The target was a phosphoesterase from the Terrabacteria group: MTARIAVLSDVHGNALALEAVRKAIRKEKPDAILVAGDHALNGPDPVGAIAVLREMETEGAIIVQGNTDIAVADADYGAAFPWMAEGVPDPLRIAAEWAHNALDDEALSWLRRLPAERRLRIGETLVLVTHASPGSQTAGFDKDLDAGTTLERMSRTDARIICCGHTHLPEVRDFGWKQIVNDGSAGYVFDGDPTASWALVTLDDETVTAEIRRAEFDVLAVANAVSARSLPGDVYRAATIRTGKLVR

The starting binder was a 122-residue nanobody (VHH): QVQLVESGGGLVQPGGSLRLSCAASGFSISDNNMGWYRQAPGKQRELVARFYNNGKTYYADSVKGRFTISGDNAKNTVYLQMNSLKPEDTAVYYCNALTAPTPTRTYLVLYWGQGTQVTVSS

In silico complex, binder last:
């Protein structure tokens, strides 16, 4: 039995990128769509991004919460950014407040109510969608993560396939008995390619394959919209969007 | 208990018509997206049509204008009306649904029916 799963995440308020990914996903005619969190922070159109995601949810997309969704919805920066022990920098806090103030109560409630993770069974294959790693919205599968920690995080779920984001760096890791499919980021990617990143997982009986996919969008329009906000840090956010490279 | 039961398959000549039914039990089709797929011998299963719970539909290019998917919430049944059938439409046709977690099952499940054979031959 063959099944196709589309995975995206880290839209980060980039509604134009999300629309491009959605269009590309429709062409693949997936059996399921998984959205791995971080929907609103950073980008210029959190309202538009959430509207599209909510429409996708009514069409059956399985959508989970990311760590920055907590920051936007509840201002809980300790939960969202536990590695920032001395508090969050002003540019990050101001961007989170900006996104919060742009969203109405229904959108904020929607972000707040999203599950931390979901599991989907397709035939005998169990698939997890989570933002960072099983049981965590913040502890991701970083490129340089040591093998012992990687295996420990993988072991926290009975799922054969872990679909996630958080790092903004697309990567497929196949351990044979389990796979990690990190879709990268639809709206705020860091791998040096400014196009939107998403993943397609194909299940063919016992065989699992995964492929990173790209979708083109009007990168300059998004970067210019970020610059027009004139928030602290928007110059580097706009540069990151233009280049696909994290700029500080 | 979730079940999907397809019916309405059979042997038909080219240019003929068939109406497939997918009777669902254990969940409501009004809360879920329903799909029809087909698998010909030696080929991958392909999506034919999808009926979204918001009333929107999708059709594969190979069947547009010939096939129509519809739902009847009162009967909890999804239909595939297949017109102008071609030999290339010969396949086992499967219905599917993605269902929400229950109090006793903490994950979503993609369910498939057992399939119904459609044969288009002279």
């Amino acid at each position: 039995m063959t099944a196709r799963i589309a995975v995206l995440s880290d839209v980060h308020g980039n509604a134009l990128a999300l629309e491009a990914v959605r269009k590309a996903i429709r062409k693949e005619k997936p059996d399921a769509i998984l959205v791995a969190g971080d929907h609103a922070l950073n980008g210029p159109d959190p309202v538009g991004a959430i509207a599209v995601l909510r429409e996708m949810e009514t069409e059956g997309a399985i959508i989970v919460q990311g760590n920055t969704d907590i920051a936007v919805a509840d201002a809980d920066y300790g939960a969202a950014f536990p590695w920032m022990a001395e508090g969050v920098p002003d540019p990050l806090r101001i961007a989170a407040e900006w996104a919060h103030n742009a969203l109405d109560d229904e959108a904020l409630s929607w972000l707040r109510r999203l599950p931390a993770e979901r599991r989907l069974r397709i035939g005998e294959t169990l698939v997890l969608v989570t933002h960072a790693s099983p049981g965590s919205q913040t502890a991701g599968f970083d490129k340089d993560l040591d093998a012992g920690t990687t295996l420990e995080r993988m072991s926290r779920t009975d799922a054969r396939i872990i679909c996630c984001g958080h790092t903004h760096l697309p990567e497929v890791r196949d351990f044979g008995w389990k796979q990690i499919v990190n879709d990268g980021s639809a709206g705020y990617v860091f791998d040096g390619d400014p196009t939107a990143s998403w993943a397609l997982v194909t299940l063919d009986d016992e065989t699992v394959t995964a492929e990173i996919r790209r979708a083109e969008f009007d990168v300059l329009a998004v970067a210019n919209a970020v610059s027009a906000r004139s928030l602290p840090g928007d110059v580097y956010r706009a540069a990151t969007i233009r280049t696909g490279k994290l700029v500080r | 208990q979730v079940q999907l039961v397809e019916s309405g398959g059979g042997l038909v000549q080219p240019g003929g018509s068939l109406r497939l039914s997918c009777a669902a039990s254990g969940f409501s089709i009004s809360d879920n997206n329903m799909g029809w797929y087909r698998q010909a011998p030696g080929k991958q299963r392909e999506l034919v049509a999808r009926f979204y719970n918001n009333g929107k539909t999708y059709y594969a290019d190979s069947v547009k204008g010939r096939f129509t998917i519809s739902g009847d919430n009162a009967k909890n049944t999804v239909y595939l009306q297949m017109n102008s059938l071609k030999p290339e439409d010969t396949a086992v046709y499967y219905c599917n649904a993605l269902t929400a977690p229950t109090p006793t099952r903490t994950y979503l499940v993609l369910y498939w029916g057992q399939g119904t054979q459609v044969t288009v031959s002279s």

The site centred on a target strand running from Arg118 to Ile122, which mixes arginines with hydrophobic side chains. It also took in the target's N-terminus, the stretch from Lys29 to Ala32, and a helix end around Glu59. The nanobody's CDR3 paired with the strand through backbone hydrogen bonds from Leu108 and Leu110, while its CDR2 reached the helix.

All structures and outcomes here were computed, not measured experimentally. Residues are numbered sequentially along each chain, without an antibody numbering scheme.

## Design 1: Tyr107Ser

Tyr107 in CDR3 lay against target Arg119, Arg121 and Leu126. With serine there, the design scored far above the start and became the best design so far.

Ser107 only grazed target Arg119, but contacts shifted elsewhere. Binder Arg45 and Thr102 gained hydrogen bonds to target Thr2 and Arg118, respectively, while binder Thr106 lost its bond to target Arg119. Removing the bulky ring probably let the loop settle more comfortably.

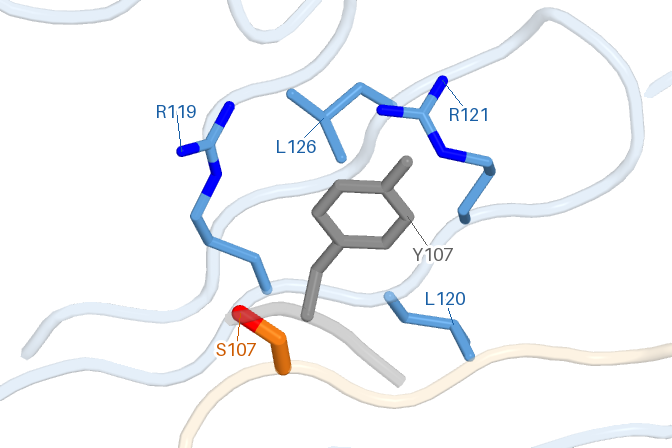
Tyr107Ser, with the old side chain in gray, the new one in orange, and target Arg119, Leu120, Arg121 and Leu126 in blue. Each close-up shows one of several predicted models, with close polar atoms joined by dashes; the text goes by what most predictions agree on, which may be fewer bonds.

## Design 2: Asn96Thr

Asn96, at the base of CDR3, made only slight contact with target Asp31. This swap scored far below the best design so far.

Thr96 had no stable partner on the target, and binder Arg45, Pro101 and Pro103 all lost contacts. Such scattered losses suggest that asparagine supported the loop's shape in a way the beta-branched threonine could not.

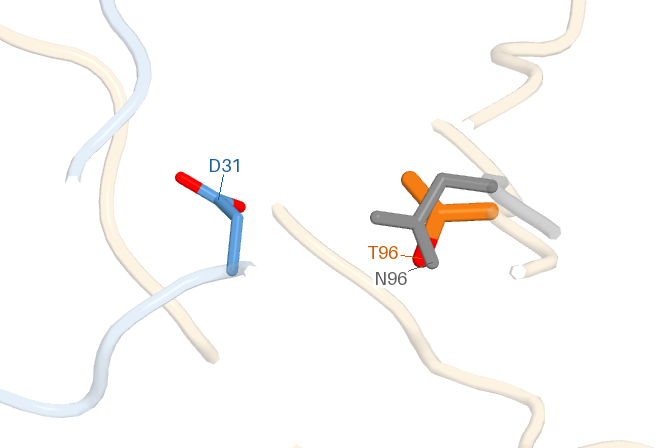
Asn96Thr beside target Asp31.

## Design 3: Asn54Tyr + Tyr58Arg + Thr106Trp

In CDR2, Asn54 brushed target Thr58 and Tyr58 brushed target Lys29. Thr106 in CDR3 rested on target Pro115 and shared a backbone hydrogen bond with target Arg119. The combination scored far below the best design so far.

No reliable binding pose emerged. Two larger aromatics may have crowded the interface, or the new arginine may have been repelled by target Lys29, but these effects could not be separated.

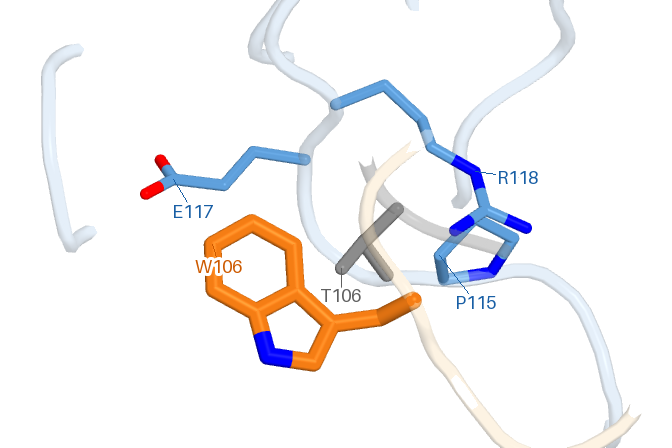
Thr106Trp with target Pro115, Glu117 and Arg118.

## Design 4: Lys56Asn + Thr102Gly + Pro103Asn

Lys56 in CDR2 formed a salt bridge with target Glu59. In CDR3, the backbone of Thr102 bonded to target Arg118, and Pro103 leaned on target Arg113. Replacing all three gave a score far below the best design so far.

Asn56 reduced the salt bridge to a hydrogen bond, and neither new CDR3 residue held onto the target. Binder Asn33 and Asn54 gained hydrogen bonds, but the lost charge pair and a floppier loop plausibly outweighed them.

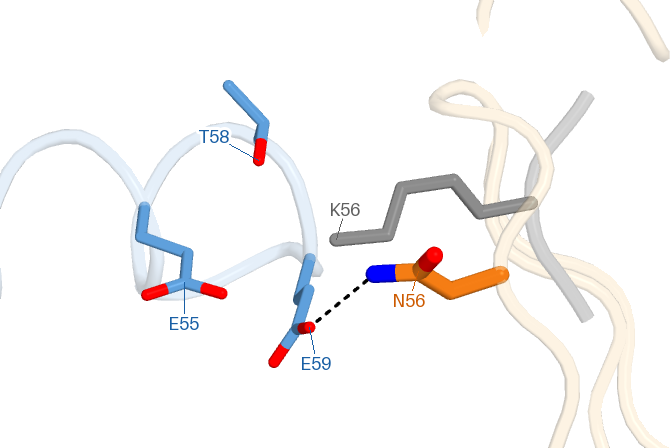
Lys56Asn near target Glu55, Thr58 and Glu59.

## Design 5: Tyr52His + Ser107Ile

The ring of CDR2's Tyr52 sat against target Glu59, while binder Ser107 skimmed target Arg119. The pair scored below the best design so far.

Ile107 made fuller contact with that arginine, but His52 hardly reached target Glu57 and Glu59, and binder Arg45 let go of target Thr2. Either the smaller ring at 52 or the return of bulk at 107 could have been responsible.

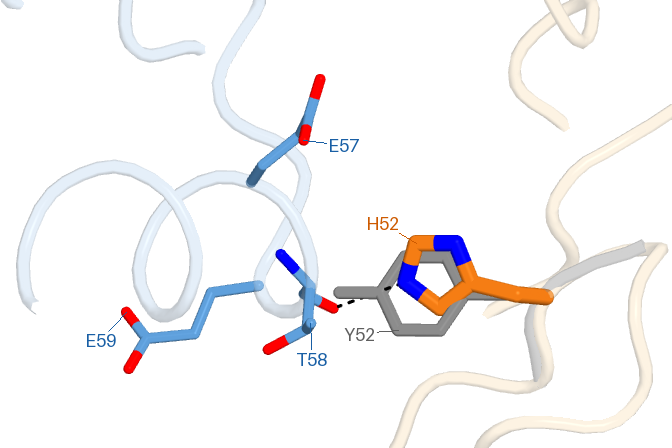
Tyr52His with target Glu57, Thr58 and Glu59, the old binder overlaid on the new pose.

## Design 6: Tyr52Ser + Pro101Asn + Pro103Ile

Binder Tyr52 covered target Glu59. In CDR3, Pro101 touched target Gly60 and Ile62, and Pro103 touched target Arg113. The result scored far below the best design so far.

Ser52 and Ile103 made no lasting contact, and Asn101 only grazed target Arg121. The pose shifted, bringing framework Gln44 and Glu46 against the target. Losing an aromatic ring and two stiffening prolines likely removed what had held the earlier orientation.

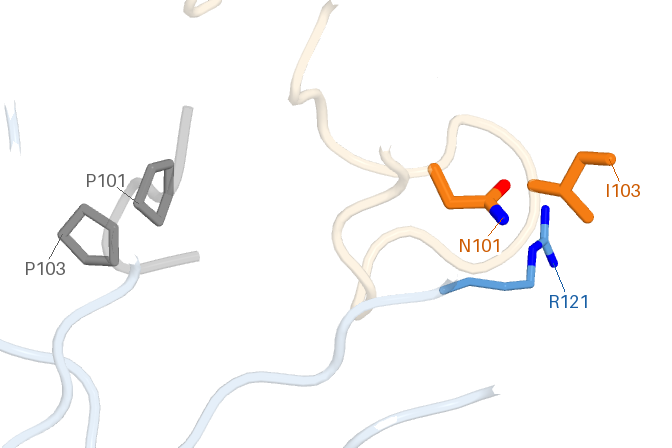
Pro101Asn + Pro103Ile with target Arg121, the old binder overlaid on the new pose.

## Design 7: Leu98Ile + Ser107Ala + Leu110Tyr

These swaps all fell in CDR3. Leu98 lightly touched target Asp31, Ala32, Gly60 and Leu120, and Ser107 skimmed target Arg119. Leu110 paired with the backbone of target Arg121 and nestled against target Ile122. This design scored far below the best design so far.

It could not be placed on the target with confidence. Tyrosine may have been too large at 110, though the altered branching at 98 was also suspect.

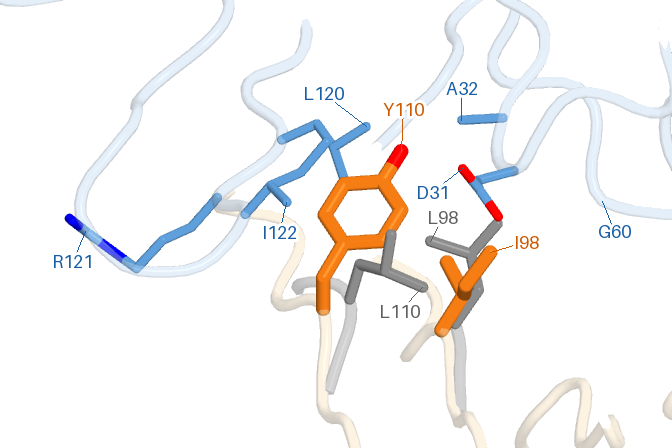
Leu98Ile + Leu110Tyr near target Asp31, Ala32, Arg121 and Ile122, the variant overlaid on the earlier design's pose.

## Design 8: Leu108Trp + Val109Tyr

Binder Leu108 contacted target Ile62 and Arg118, with backbone bonds to target Arg119 and Arg121. Its neighbour Val109 lay on target Arg121. The two aromatics scored about level with the best design so far and were not kept.

Trp108 preserved the backbone pairing and also reached target Leu120, while Tyr109 stayed on target Arg121. Binder Asn33 and Asn54 gained hydrogen bonds to the helix, but binder residues 101 to 103 lost contacts. The gains and losses apparently cancelled.

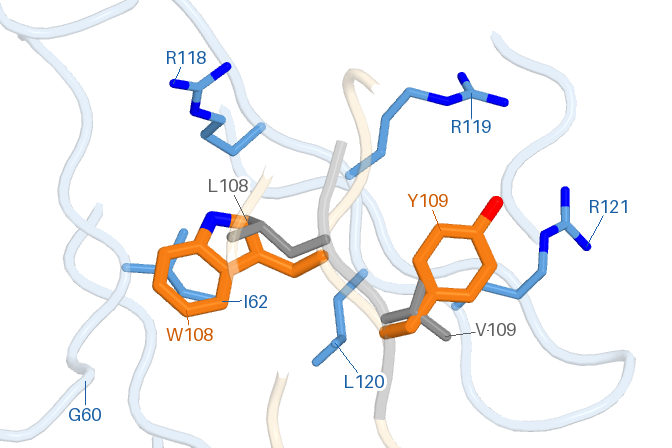
Leu108Trp + Val109Tyr with target Ile62 and the strand from Arg118 to Arg121.

## Design 9: Tyr58Asn + Arg105Tyr

Binder Tyr58 just reached target Lys29, and Arg105 in CDR3 bonded through its backbone to target Arg118. Together the swaps scored far below the best design so far.

The predicted pose was unreliable. The old contacts did not explain so large a drop, since one was marginal and the other used the backbone.

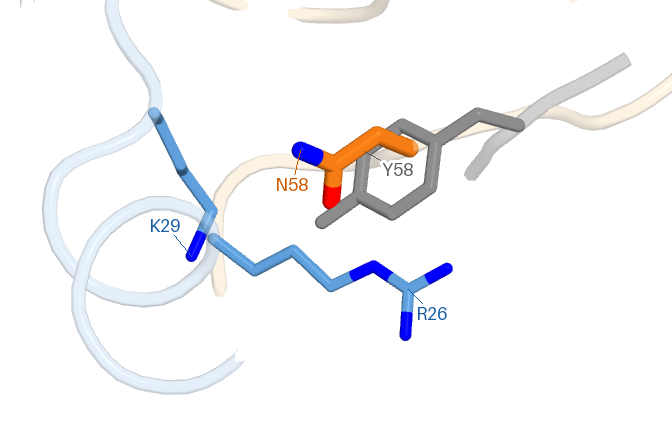
Tyr58Asn near target Arg26 and Lys29.

## Design 10: Thr104Gly + Ser107Asp + Leu108Trp

In CDR3, Thr104 had no consistent target contact, Ser107 grazed target Arg119, and Leu108 lay against target Ile62 and Arg118. This set scored above the best design so far, and all three swaps were carried forward.

Asp107 formed salt bridges with target Arg119 and Arg121, Trp108 added target Leu120, and Gly104 stayed off the target. Binder Tyr58 settled onto target Lys29. As in design 8, binder Asn33 and Asn54 gained hydrogen bonds while residues 101 to 103 lost contacts.

Since Trp108 had brought no net gain alongside Tyr109, a short acidic side chain between two arginines was the likeliest source of the improvement. No design tested it alone.

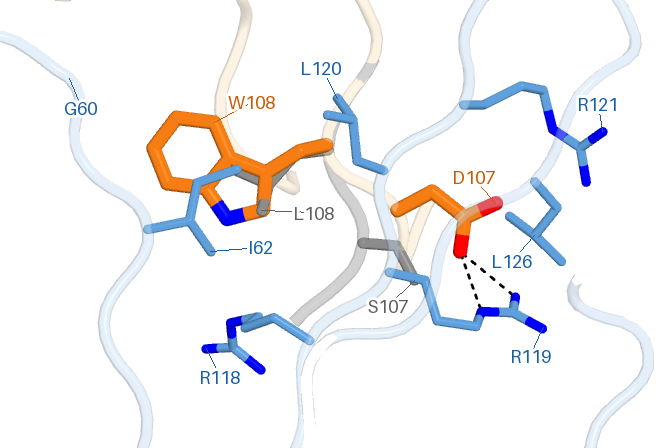
Ser107Asp + Leu108Trp with target Ile62, Arg118, Arg119, Leu120 and Arg121.

## Design 11: Asn33Asp + Tyr52Leu

Asn33 in CDR1 hydrogen-bonded to the backbone of target Glu59, the residue beneath binder Tyr52. The swaps left the score below the best design so far.

Asp33 bonded to the backbone of target Gly60 instead, and Leu52 still touched target Glu59. Binder Arg50 and Tyr58 lost their contacts with target Pro30 and Lys29. An acid close to a glutamate may have been unfavourable, or leucine may have supported CDR2 less well than the ring.

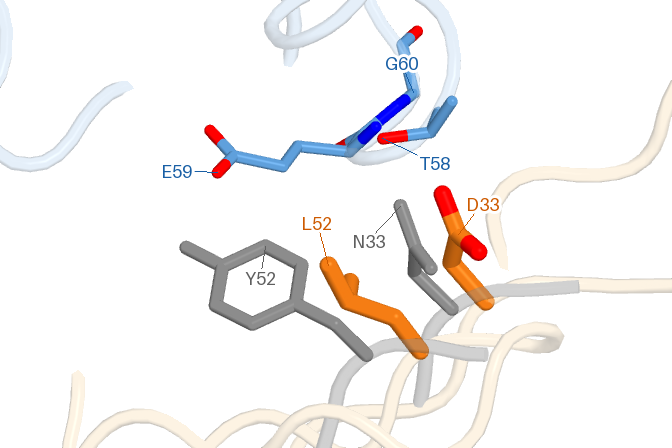
Asn33Asp + Tyr52Leu with target Thr58, Glu59 and Gly60.

## Design 12: Tyr58Phe + Leu98Ile

Binder Tyr58 rested on target Lys29, and binder Leu98 on target Ala32. This pair scored far below the best design so far.

Ile98 kept its contact, but Phe58 came away from the target. Binder Lys56 lost its salt bridge to target Glu59, and binder Asn54 its bond to target Thr58. Position 58 may need a polar tip, or beta-branching at 98 may have nudged the whole interface.

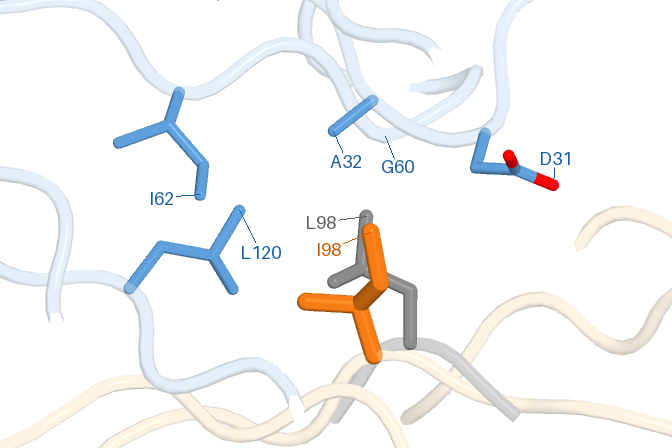
Leu98Ile among target Asp31, Ala32, Gly60, Ile62 and Leu120.

## Design 13: Val109Ile + Leu110Thr

Binder Val109 made glancing contact with target Leu120 and Arg121. Binder Leu110 sat against target Asp31 and Ile122 while pairing with the backbone of target Arg121. The score fell far below the best design so far.

No dependable pose was found. I suspect that threonine was too short and polar to cover target Ile122, although Val109Ile could have contributed.

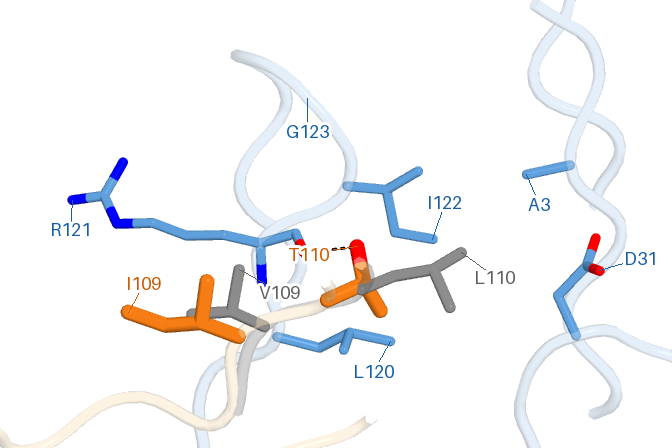
Val109Ile + Leu110Thr with target Asp31, Leu120, Arg121 and Ile122.

## Design 14: Leu98Trp

Leu98, early in CDR3, contacted target Ala32. Tryptophan there scored far below the best design so far.

This swap alone was enough to leave the pose uncertain. The space around target Ala32 probably had room for leucine but not for an indole ring.

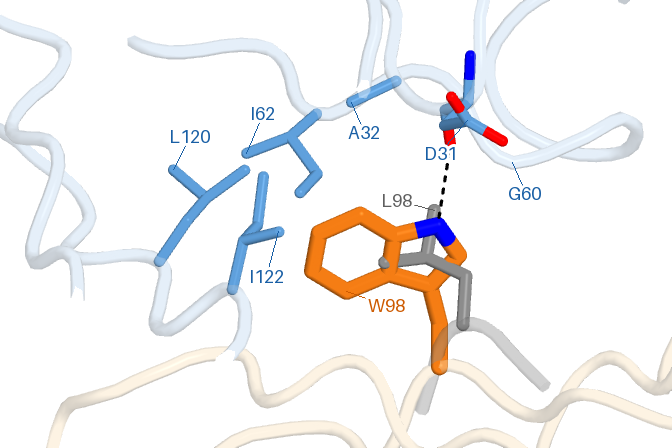
Leu98Trp among target Asp31, Ala32, Ile62, Leu120 and Ile122.

## Design 15: Tyr58Gln + Val109Trp

Binder Tyr58 lay on target Lys29, and binder Val109 only brushed target Leu120 and Arg121. Scoring above the best design so far, this design took its place.

Gln58 hydrogen-bonded to the backbone of target Arg26, and Trp109 lay against target Arg121. Framework Trp112 also gained a bond to the backbone of target Thr2. Glutamine offers an amide with longer reach than asparagine, and an indole is a good partner for arginine, so either swap or both may have helped.

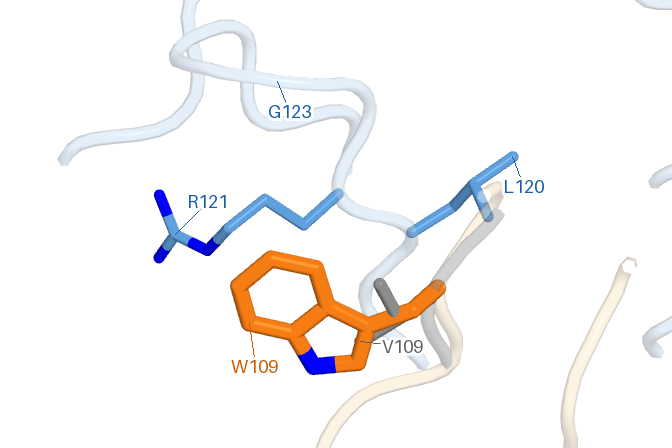
Val109Trp with target Leu120, Arg121 and Gly123.

## Design 16: Pro101Leu + Trp108Leu + Trp109Leu

In CDR3, Pro101 grazed target Arg118, Trp108 covered target Ile62, Arg118 and Leu120, and Trp109 covered target Arg121. The three leucines scored far below the best design so far.

Leu108 kept the backbone pairing, but its packing shrank to target Ile62 alone. Leu101 and Leu109 hardly touched the target, and binder Leu98 left target Ala32. The lost aromatic surface was a likely cause, though removing the proline may also have mattered.

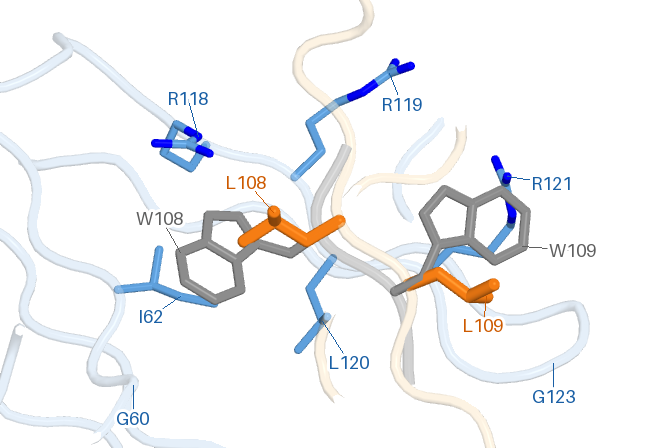
Trp108Leu + Trp109Leu with target Ile62, Arg118, Leu120 and Arg121.

## The overall best and what the predictions favoured

Design 15 was the overall best, scoring far above the start with a confidently predicted interface. It carried Tyr58Gln + Thr104Gly + Tyr107Asp + Leu108Trp + Val109Trp.

Its sequence was: QVQLVESGGGLVQPGGSLRLSCAASGFSISDNNMGWYRQAPGKQRELVARFYNNGKTQYADSVKGRFTISGDNAKNTVYLQMNSLKPEDTAVYYCNALTAPTPGRTDWWLYWGQGTQVTVSS

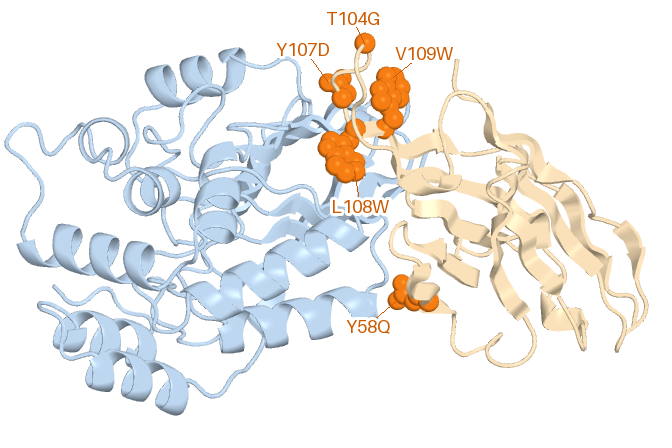
The final complex, with the target in pale blue, the binder in pale orange, and side chains that differ from the start as orange spheres.

The predictions favoured a CDR3 that paired its backbone with target Arg119 and Arg121 and matched the chemistry along that strand. On the binder, this meant a short acid at 107 for the arginines, tryptophan at 108 over target Ile62, Arg118 and Leu120, and tryptophan at 109 on target Arg121. Leucine suited both 98 and 110, against target Ala32 and Ile122.

The rest of the modelled interface was largely polar. Binder Asn33, Tyr52, Asn54 and Lys56 held the target helix at Glu55, Thr58 and Glu59 with hydrogen bonds, a ring and a positive charge. Binder Tyr37 and Arg50 engaged target Asp31, and binder Gln58 reached the backbone of target Arg26.

Single swaps argued most clearly against binder Tyr107, Thr96 and Trp98. With less certainty, because the swaps came in groups, the predictions also disfavoured Ile98, replacing Tyr52 or Leu110, neutralising Lys56, and removing the CDR3 prolines.